# Substitutions in an antibody Fv against a DUF3304 domain-containing protein

The starting design was an antibody Fv modelled against a DUF3304 domain-containing protein from Gammaproteobacteria.

Target sequence: LIQERHGGASIVVHSVIDRPISYVYVNGNMGGNTFAFDGLNSGGSSAGPYRIEGDTVKIEWELDMTEEQEKSGFQFEKHTITLPMPKREKGQDNFYVLFLPDNQVMVRWVGWGIPGMKDVIDTYRTEK

Starting design: VH: QITLKESGPTLVKPTQTLTLTCTVSGFSLSFYNVHWIRQPPGKALEWLGVIFRPGITLYNAAFMSRLTITKDNSKNQVVLTMNNMDPVDTATYYCARHTTRRGYFGYWGQGTLVTVSS VL: DIQMTQSPSSLSASVGDRVTITCKASQDVFAQLAWYQQKPGKAPKLLIYDASKLQTGVPDRFSGSGYGTDFTFTISSLQPEDIATYFCQQYYHWPYTFGQGTKLEIK

Modelled complex:
Amino acid sequence: LIQERHGGASIVVHSVIDRPISYVYVNGNMGGNTFAFDGLNSGGSSAGPYRIEGDTVKIEWELDMTEEQEKSGFQFEKHTITLPMPKREKGQDNFYVLFLPDNQVMVRWVGWGIPGMKDVIDTYRTEK
Amino acid sequence: QITLKESGPTLVKPTQTLTLTCTVSGFSLSFYNVHWIRQPPGKALEWLGVIFRPGITLYNAAFMSRLTITKDNSKNQVVLTMNNMDPVDTATYYCARHTTRRGYFGYWGQGTLVTVSS
Amino acid sequence: DIQMTQSPSSLSASVGDRVTITCKASQDVFAQLAWYQQKPGKAPKLLIYDASKLQTGVPDRFSGSGYGTDFTFTISSLQPEDIATYFCQQYYHWPYTFGQGTKLEIK
Repeated sequence: LIQERHGGASIVVHSVIDRPISYVYVNGNMGGNTFAFDGLNSGGSSAGPYRIEGDTVKIEWELDMTEEQEKSGFQFEKHTITLPMPKREKGQDNFYVLFLPDNQVMVRWVGWGIPGMKDVIDTYRTEK
Repeated sequence: QITLKESGPTLVKPTQTLTLTCTVSGFSLSFYNVHWIRQPPGKALEWLGVIFRPGITLYNAAFMSRLTITKDNSKNQVVLTMNNMDPVDTATYYCARHTTRRGYFGYWGQGTLVTVSS
Repeated sequence: DIQMTQSPSSLSASVGDRVTITCKASQDVFAQLAWYQQKPGKAPKLLIYDASKLQTGVPDRFSGSGYGTDFTFTISSLQPEDIATYFCQQYYHWPYTFGQGTKLEIK
């Protein structure tokens, strides 16, 4: 049996939650941070290249606070989840991580020049 | 009032290591991220990297092999180290802070011109 | 990397003129775009964030619009103190990238 081999990958991080995210790790690789979603813009970051391989993927993140949230008594929160590795097709060199409400996380392999999570992010927009 | 100020040498020889210090005032490095950005003469700004509040760093891949950003929260200092300087690295170097936790910069240091020549 | 392309690279206008500068991103950046003013020897000054929101203390003759890949920066009535270079910046995808700038001169 021969497994497909892929080149390095970028981790791309997005969020539709109203808390900033201090850092994101994907299988121990630093993927960056995000900003609090404001109903229009999803904060994004990417880092790489990395090798992201295996049957599962471990996502670790820390919820941060806006200045208003800090004054309201919010605190930093560390979270982790292990997900099945999504199938990677040839040419998909971006590993997208989208943070959703209730500590849910969605992951996808996406090709270059494609707005990988826009379809999901757009369902959370509240401003024009 | 929030301020950032870059300090360090203004002349560096090729192959030497550049060390620049950003001294901040009016905010805590334990709560805010600090970025380094440079501008070659007559050219566009180039984002170099960031140190996040917990001390985690992220670098532009074009510079990652020779760039290190560190900080000391108690001294209000963020330090840029760039190895193996070349004349193409001649630029004004800025440290900057975002206005909010979003990725645009409302607070900039005055900048320091670093010239790399024999 | 997301390439930011500005037009024009330079322009001359008279006091009182309406000035328009455009910025095109090589991929969707949503509204995560800022505009800066930079005078010679000075650090950039933030004018517009989130494509269209005016930074505190910035005169309302400055404005921005756009979403996705195509963005416009406007000075409604040019003033003598507006002589500067203007840059766009995307902050959607690392690394953050800047336009090459538009040098604005007074006739």

All structures and changes in binding were computed, and none was checked by experiment. Numbering is sequential along each chain, not an antibody scheme, and binder residues are labelled heavy or light.

Heavy F52, I56 and L58 covered a largely hydrophobic patch of target Y23, Y25, M30 and A47. Heavy R53 formed salt bridges with target E62 and D64, heavy R101 also paired with target D64, and heavy R102 lay against target F35. Light Y92, H93 and W94 hydrogen-bonded to target H14, S46 and S45, respectively.

## Heavy R101F / light W94Q

By the model's reckoning, heavy R101F / light W94Q was a weaker binder than the start, which remained the running best. Heavy R101 had paired with target D64 and bonded to the target M65 backbone, while light W94 had rested on target S45 and S46. Phenylalanine cannot make those polar bonds and glutamine lacks a broad ring, but the mutant could not be placed reliably, leaving the cause uncertain.

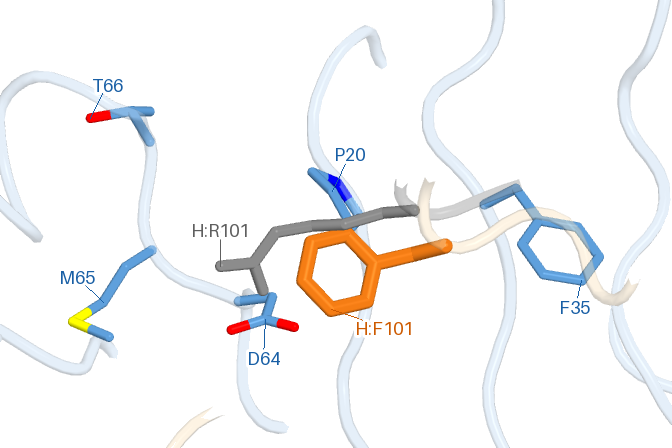
Heavy R101F near target F35, D64 and M65, with the old side chain gray, the new one orange and target residues blue. In every panel, a dashed line is a polar contact in that particular model; only those that persist from model to model count as bonds in the text.

## Heavy F52Y/R101F / light Y92L

Set against the running best, heavy F52Y/R101F / light Y92L showed inferior predicted binding and was dropped. Heavy F52 had touched target M30 and N33, and light Y92 had bonded to target H14. No dependable structure emerged. Removing the charge of heavy R101 may again have contributed, though that substitution was never made alone.

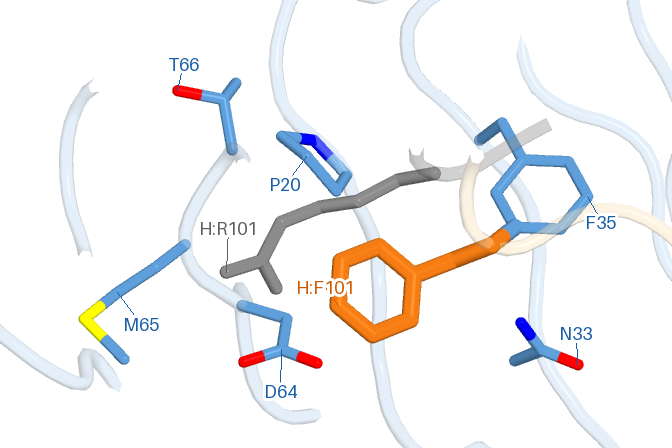
Heavy R101F near target N33, F35, D64 and M65.

## Heavy L58F/R102H

Heavy L58F/R102H gained a great deal of predicted affinity and became the running best. Heavy L58 had touched target A47, whereas the phenylalanine lay on target M30, whose flexible thioether suits an aromatic ring. Heavy H102 stayed against target F35.

The binder also shifted: light W94 traded packing on target S45 and S46 for target G32, light H93 bonded to the target S46 backbone, and heavy I56 left target M30. Either substitution, or the new seating, could have accounted for the gain.

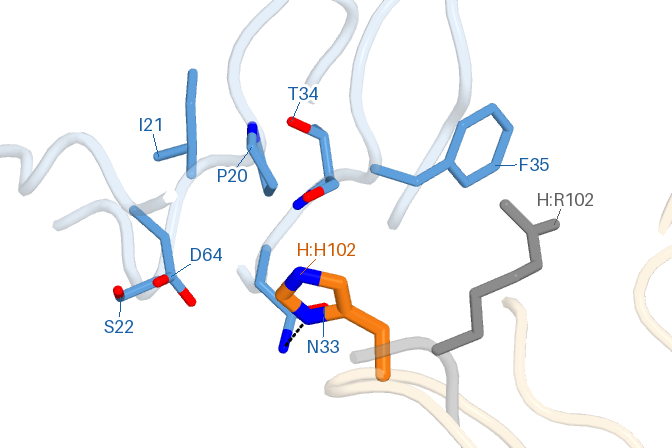
Heavy R102H near target N33, F35 and D64, with the old binder overlaid on the new pose.

## Heavy I56F / light Y92R

The model judged heavy I56F / light Y92R a stronger binder, and both substitutions were carried forward. Heavy F56 kept the isoleucine's contact with target Y23 but not Y25, and heavy F52 and P54 joined it there. Light R92 retained packing on target G44 and a backbone bond to target S46, without the tyrosine's packing on target S45 and S46.

Heavy R101 lost its salt bridge to target D64, and heavy F31 left target E70. The ring cluster around target Y23 may have outweighed these losses.

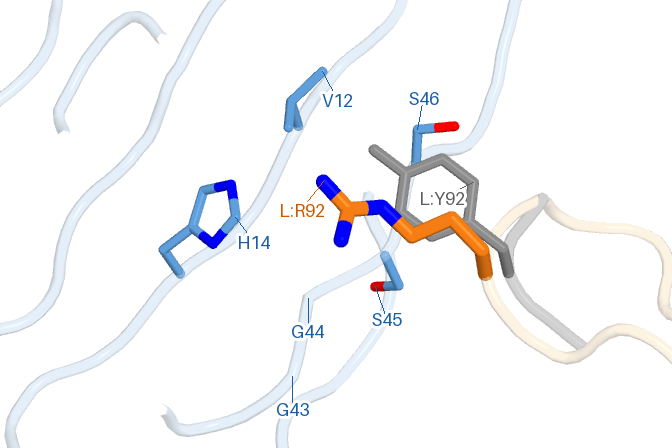
Light Y92R near target H14, G44, S45 and S46.

## Heavy R101G/H102R / light R92Y

Compared with the running best, heavy R101G/H102R / light R92Y was far inferior in computed binding and was discarded. In the running best, heavy R101 lay on target F35, while heavy H102 touched target S22 and N33 and bonded to target D64. Their replacements only grazed the target. Light Y92 kept target G44 but lacked the backbone bond to target S46. A new contact between heavy T100 and target T66 apparently could not compensate.

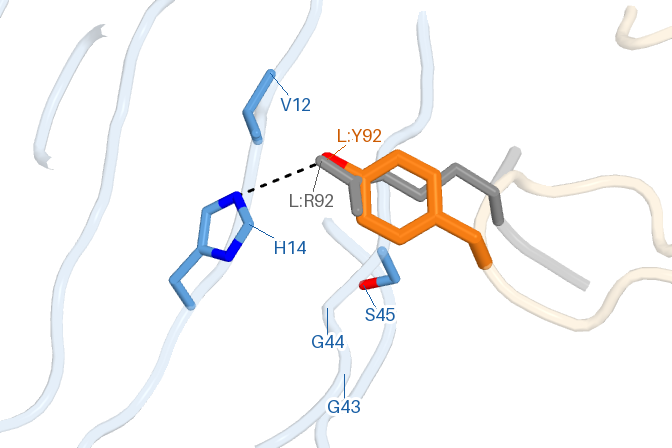
Light R92Y near target H14, G43, G44 and S45.

## Heavy R101G/H102R/G103Y

Heavy R101G/H102R/G103Y gained predicted affinity and became the running best. Heavy G101 again made little contact, and heavy R102 lay on target F35. Where heavy G103 had made no lasting contact, the tyrosine packed against target P20, S22, N33, T34 and F35 and bonded to target D64, taking over the role of heavy H102.

A ring tipped with a hydroxyl plausibly suited this partly polar site. The preceding mutant also differed at light position 92, however, so the tyrosine's effect was not isolated.

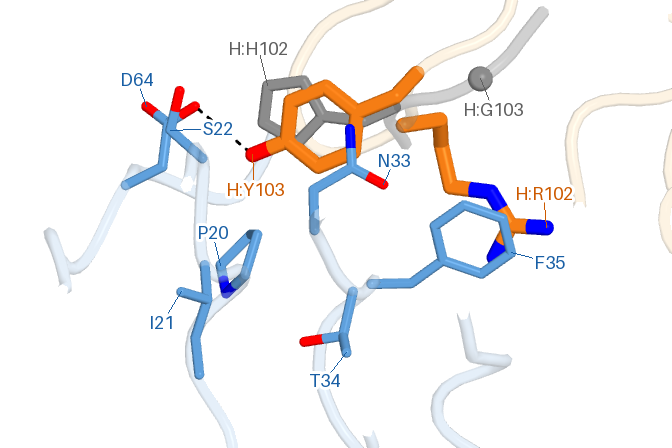
Heavy G103Y and H102R near target P20, S22, N33, F35 and D64.

## Heavy F52V / light Q32Y/Y91N

By the model's estimate, heavy F52V / light Q32Y/Y91N was a much weaker binder and was not kept. Heavy V52 retained target Y23 and added M30. Light Y32 exchanged the glutamine's bond to the target G44 backbone for bonds to target N41 and G43, and reached target F35. Light N91, however, lost the tyrosine's packing on target F35, and light Y96 lost its bond to target N33. The original contacts seemed worth more than the new ones.

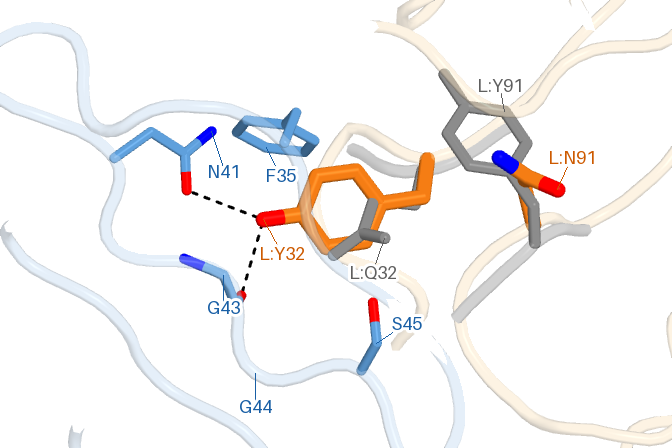
Light Q32Y and Y91N near target F35, N41, G43 and G44.

## Heavy F31Y/F56I

Heavy F31Y/F56I was about level in predicted binding with the running best, which stayed in place. Heavy Y31 kept target M65 and F76 but lost F74, while heavy I56 kept target Y23 and added Y25. Both sites remained covered, suggesting either tolerance or effects that cancelled.

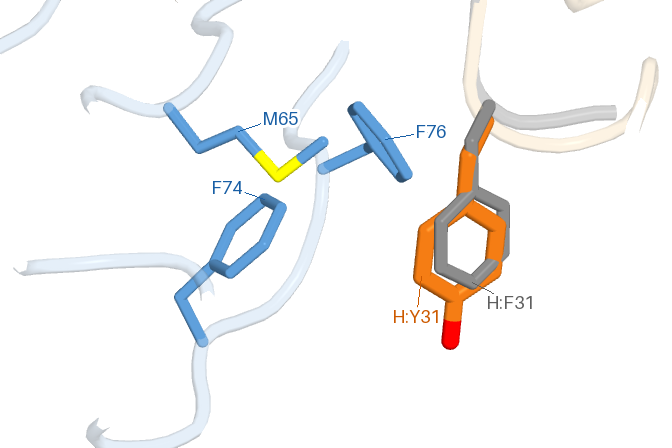
Heavy F31Y near target M65, F74 and F76.

## Heavy G101R / light Q32S

Heavy G101R / light Q32S lost much predicted affinity and was set aside. Unlike the glycine, heavy R101 formed a salt bridge with target D64 and bonded to the target M65 backbone, but heavy Y103 lost its hold on target D64 and S22. The shorter light S32 gave up target G43 and G44, and light Y91 left target F35. Competition for the aspartate, loss of the glutamine's reach, or both may have been responsible.

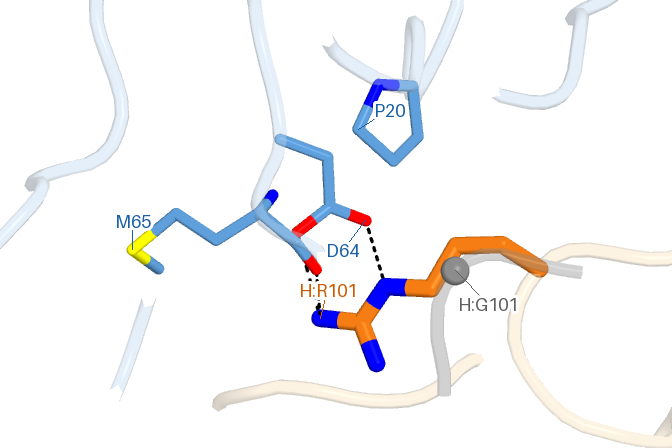
Heavy G101R near target P20, D64 and M65.

## Heavy F56L/Y103I

The model rated heavy F56L/Y103I a weaker binder, so the running best stood. Heavy L56 still covered target Y23 and added Y25. Heavy I103 kept only target N33 and F35 from the tyrosine's site and could not bond to target D64. Light Q32 and Y91 also lost packing, although heavy T100 gained a bond to target E70. The poorly filled tyrosine site seemed the likelier cause.

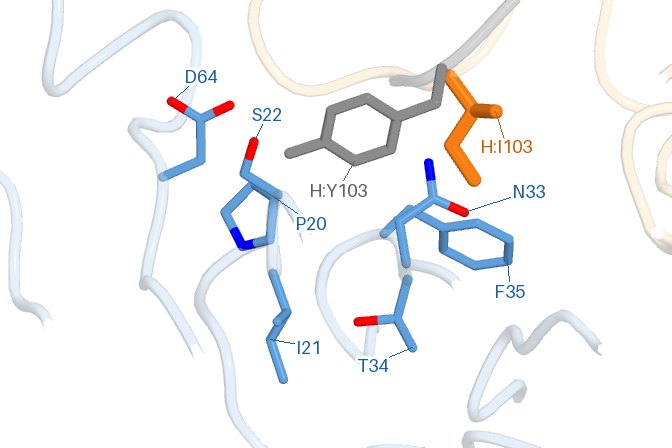
Heavy Y103I near target P20, S22, N33, F35 and D64.

## Heavy Y32W / light H93E

Against the running best, heavy Y32W / light H93E had far poorer modelled binding and was rejected. Heavy Y32 had touched target M65 and bonded to target E70, and light H93 had bonded to target S46. The mutant's placement was too uncertain to interpret, although losing the hydroxyl or adding a negative charge could have disturbed those bonds.

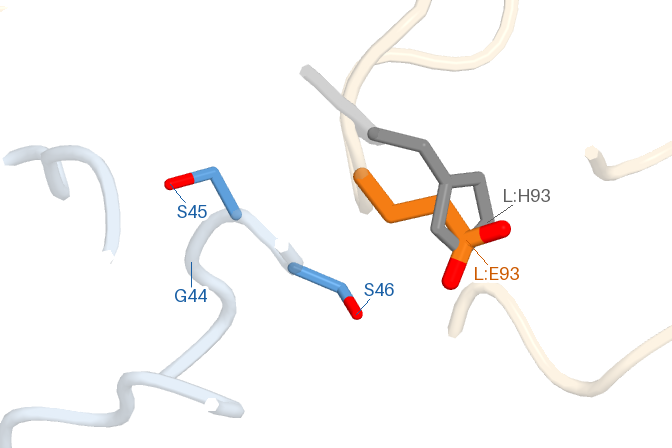
Light H93E near target G44, S45 and S46.

## Light Q32N/W94R

Light Q32N/W94R lost predicted affinity sharply and was not carried forward. Light Q32 had reached the target G44 backbone, and light W94 had covered target M30, G32 and A47. No trustworthy pose was obtained. On chemical grounds, asparagine may have been too short and arginine ill suited to that nonpolar surface.

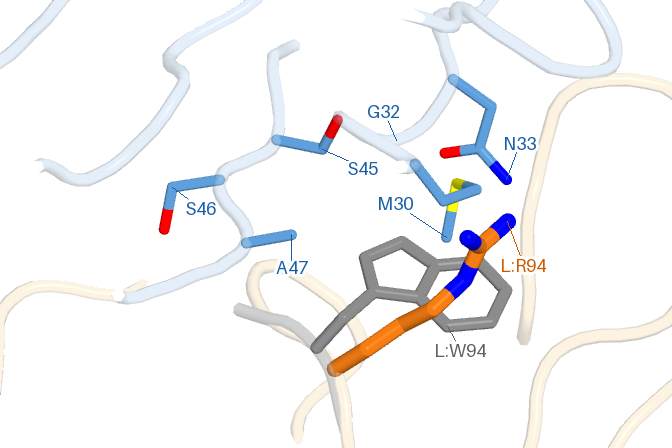
Light W94R near target M30, G32, S46 and A47, with the mutant overlaid on the earlier design's pose.

## Heavy Y103Q / light W94F

As modelled, heavy Y103Q / light W94F was a far weaker binder, leaving the running best unchanged. Heavy Q103 bonded to target N33 and S45 but lacked the tyrosine's broad packing and its bond to target D64. Light F94 kept target G32, S46 and A47 but no longer reached M30. Light Q32 and Y91 lost their contacts too. New hydrogen bonds apparently did not replace the lost aromatic surface.

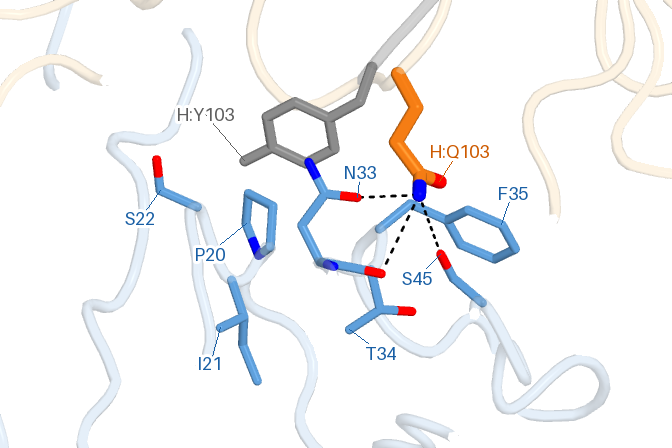
Heavy Y103Q near target S22, N33, F35 and S45.

## Heavy F31Y/F52L

The computed binding of heavy F31Y/F52L was practically indistinguishable from that of the running best, which was retained. Heavy Y31 again held target M65 and F76 without F74. Heavy L52 lay on target Y23 as the phenylalanine had, suggesting that this contact did not require a ring.

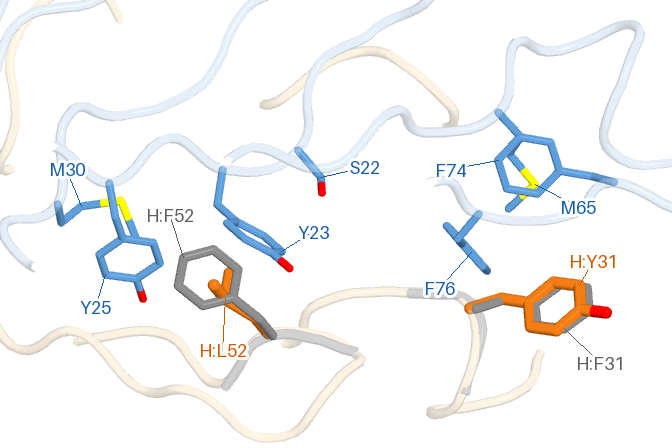
Heavy F31Y and F52L near target Y23, M65, F74 and F76.

## Heavy R102F / light W94F

Heavy R102F / light W94F suffered a large loss of predicted affinity and was dropped. Heavy R102 had rested on target F35, and light W94 on target M30, G32 and A47. Without a reliable structure, contacts could not explain the result, although every mutant replacing light W94 had fared worse.

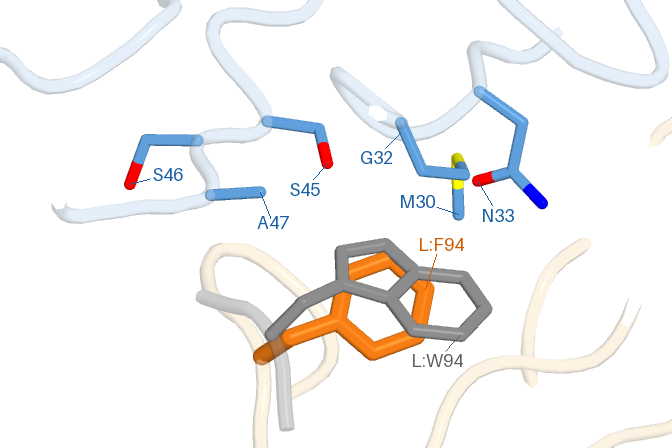
Light W94F near target M30, G32, S46 and A47.

## The overall best design

The overall best carried heavy I56F/L58F/R101G/G103Y / light Y92R and was predicted to bind far better than the start.

Final design: VH: QITLKESGPTLVKPTQTLTLTCTVSGFSLSFYNVHWIRQPPGKALEWLGVIFRPGFTFYNAAFMSRLTITKDNSKNQVVLTMNNMDPVDTATYYCARHTTGRYYFGYWGQGTLVTVSS VL: DIQMTQSPSSLSASVGDRVTITCKASQDVFAQLAWYQQKPGKAPKLLIYDASKLQTGVPDRFSGSGYGTDFTFTISSLQPEDIATYFCQQYRHWPYTFGQGTKLEIK

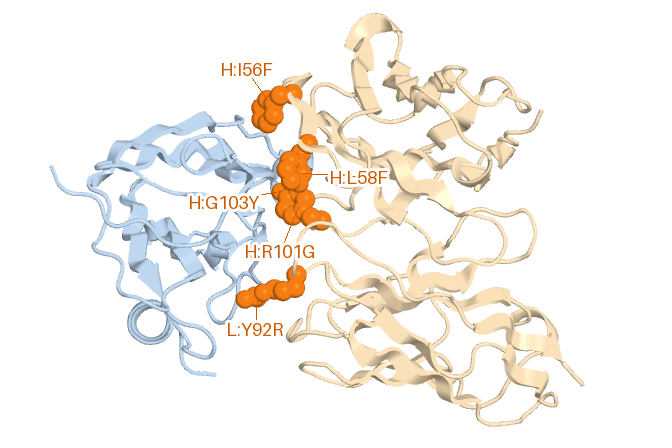
The final complex, with the target pale blue, the binder pale orange and side chains that differ from the start as orange spheres.

## What this target wants

Because substitutions came in groups, preferences at single positions are inferences. The predictions favored tyrosine at heavy 103, packed between target P20, N33 and F35 and bonded to target D64, with glycine at heavy 101 and arginine at heavy 102. They favored large aromatics, heavy F58 and light W94, over target M30, and light Y91 against target F35. Heavy 52 and 56 accepted aromatic or bulky aliphatic side chains around target Y23, and heavy 31 accepted phenylalanine or tyrosine.

The favored polar contacts joined light Q32, R92 and H93 to target G44 and S46, heavy Y32 to target E70, and heavy R53, which was never varied, to target E62. The predictions argued against shrinking heavy Y103 or light Y91, replacing light W94 or Q32, and pairing tryptophan at heavy 32 with an acid at light 93. They also disfavored mutants that gained a salt bridge or hydrogen bond while giving up the aromatic packing around target F35.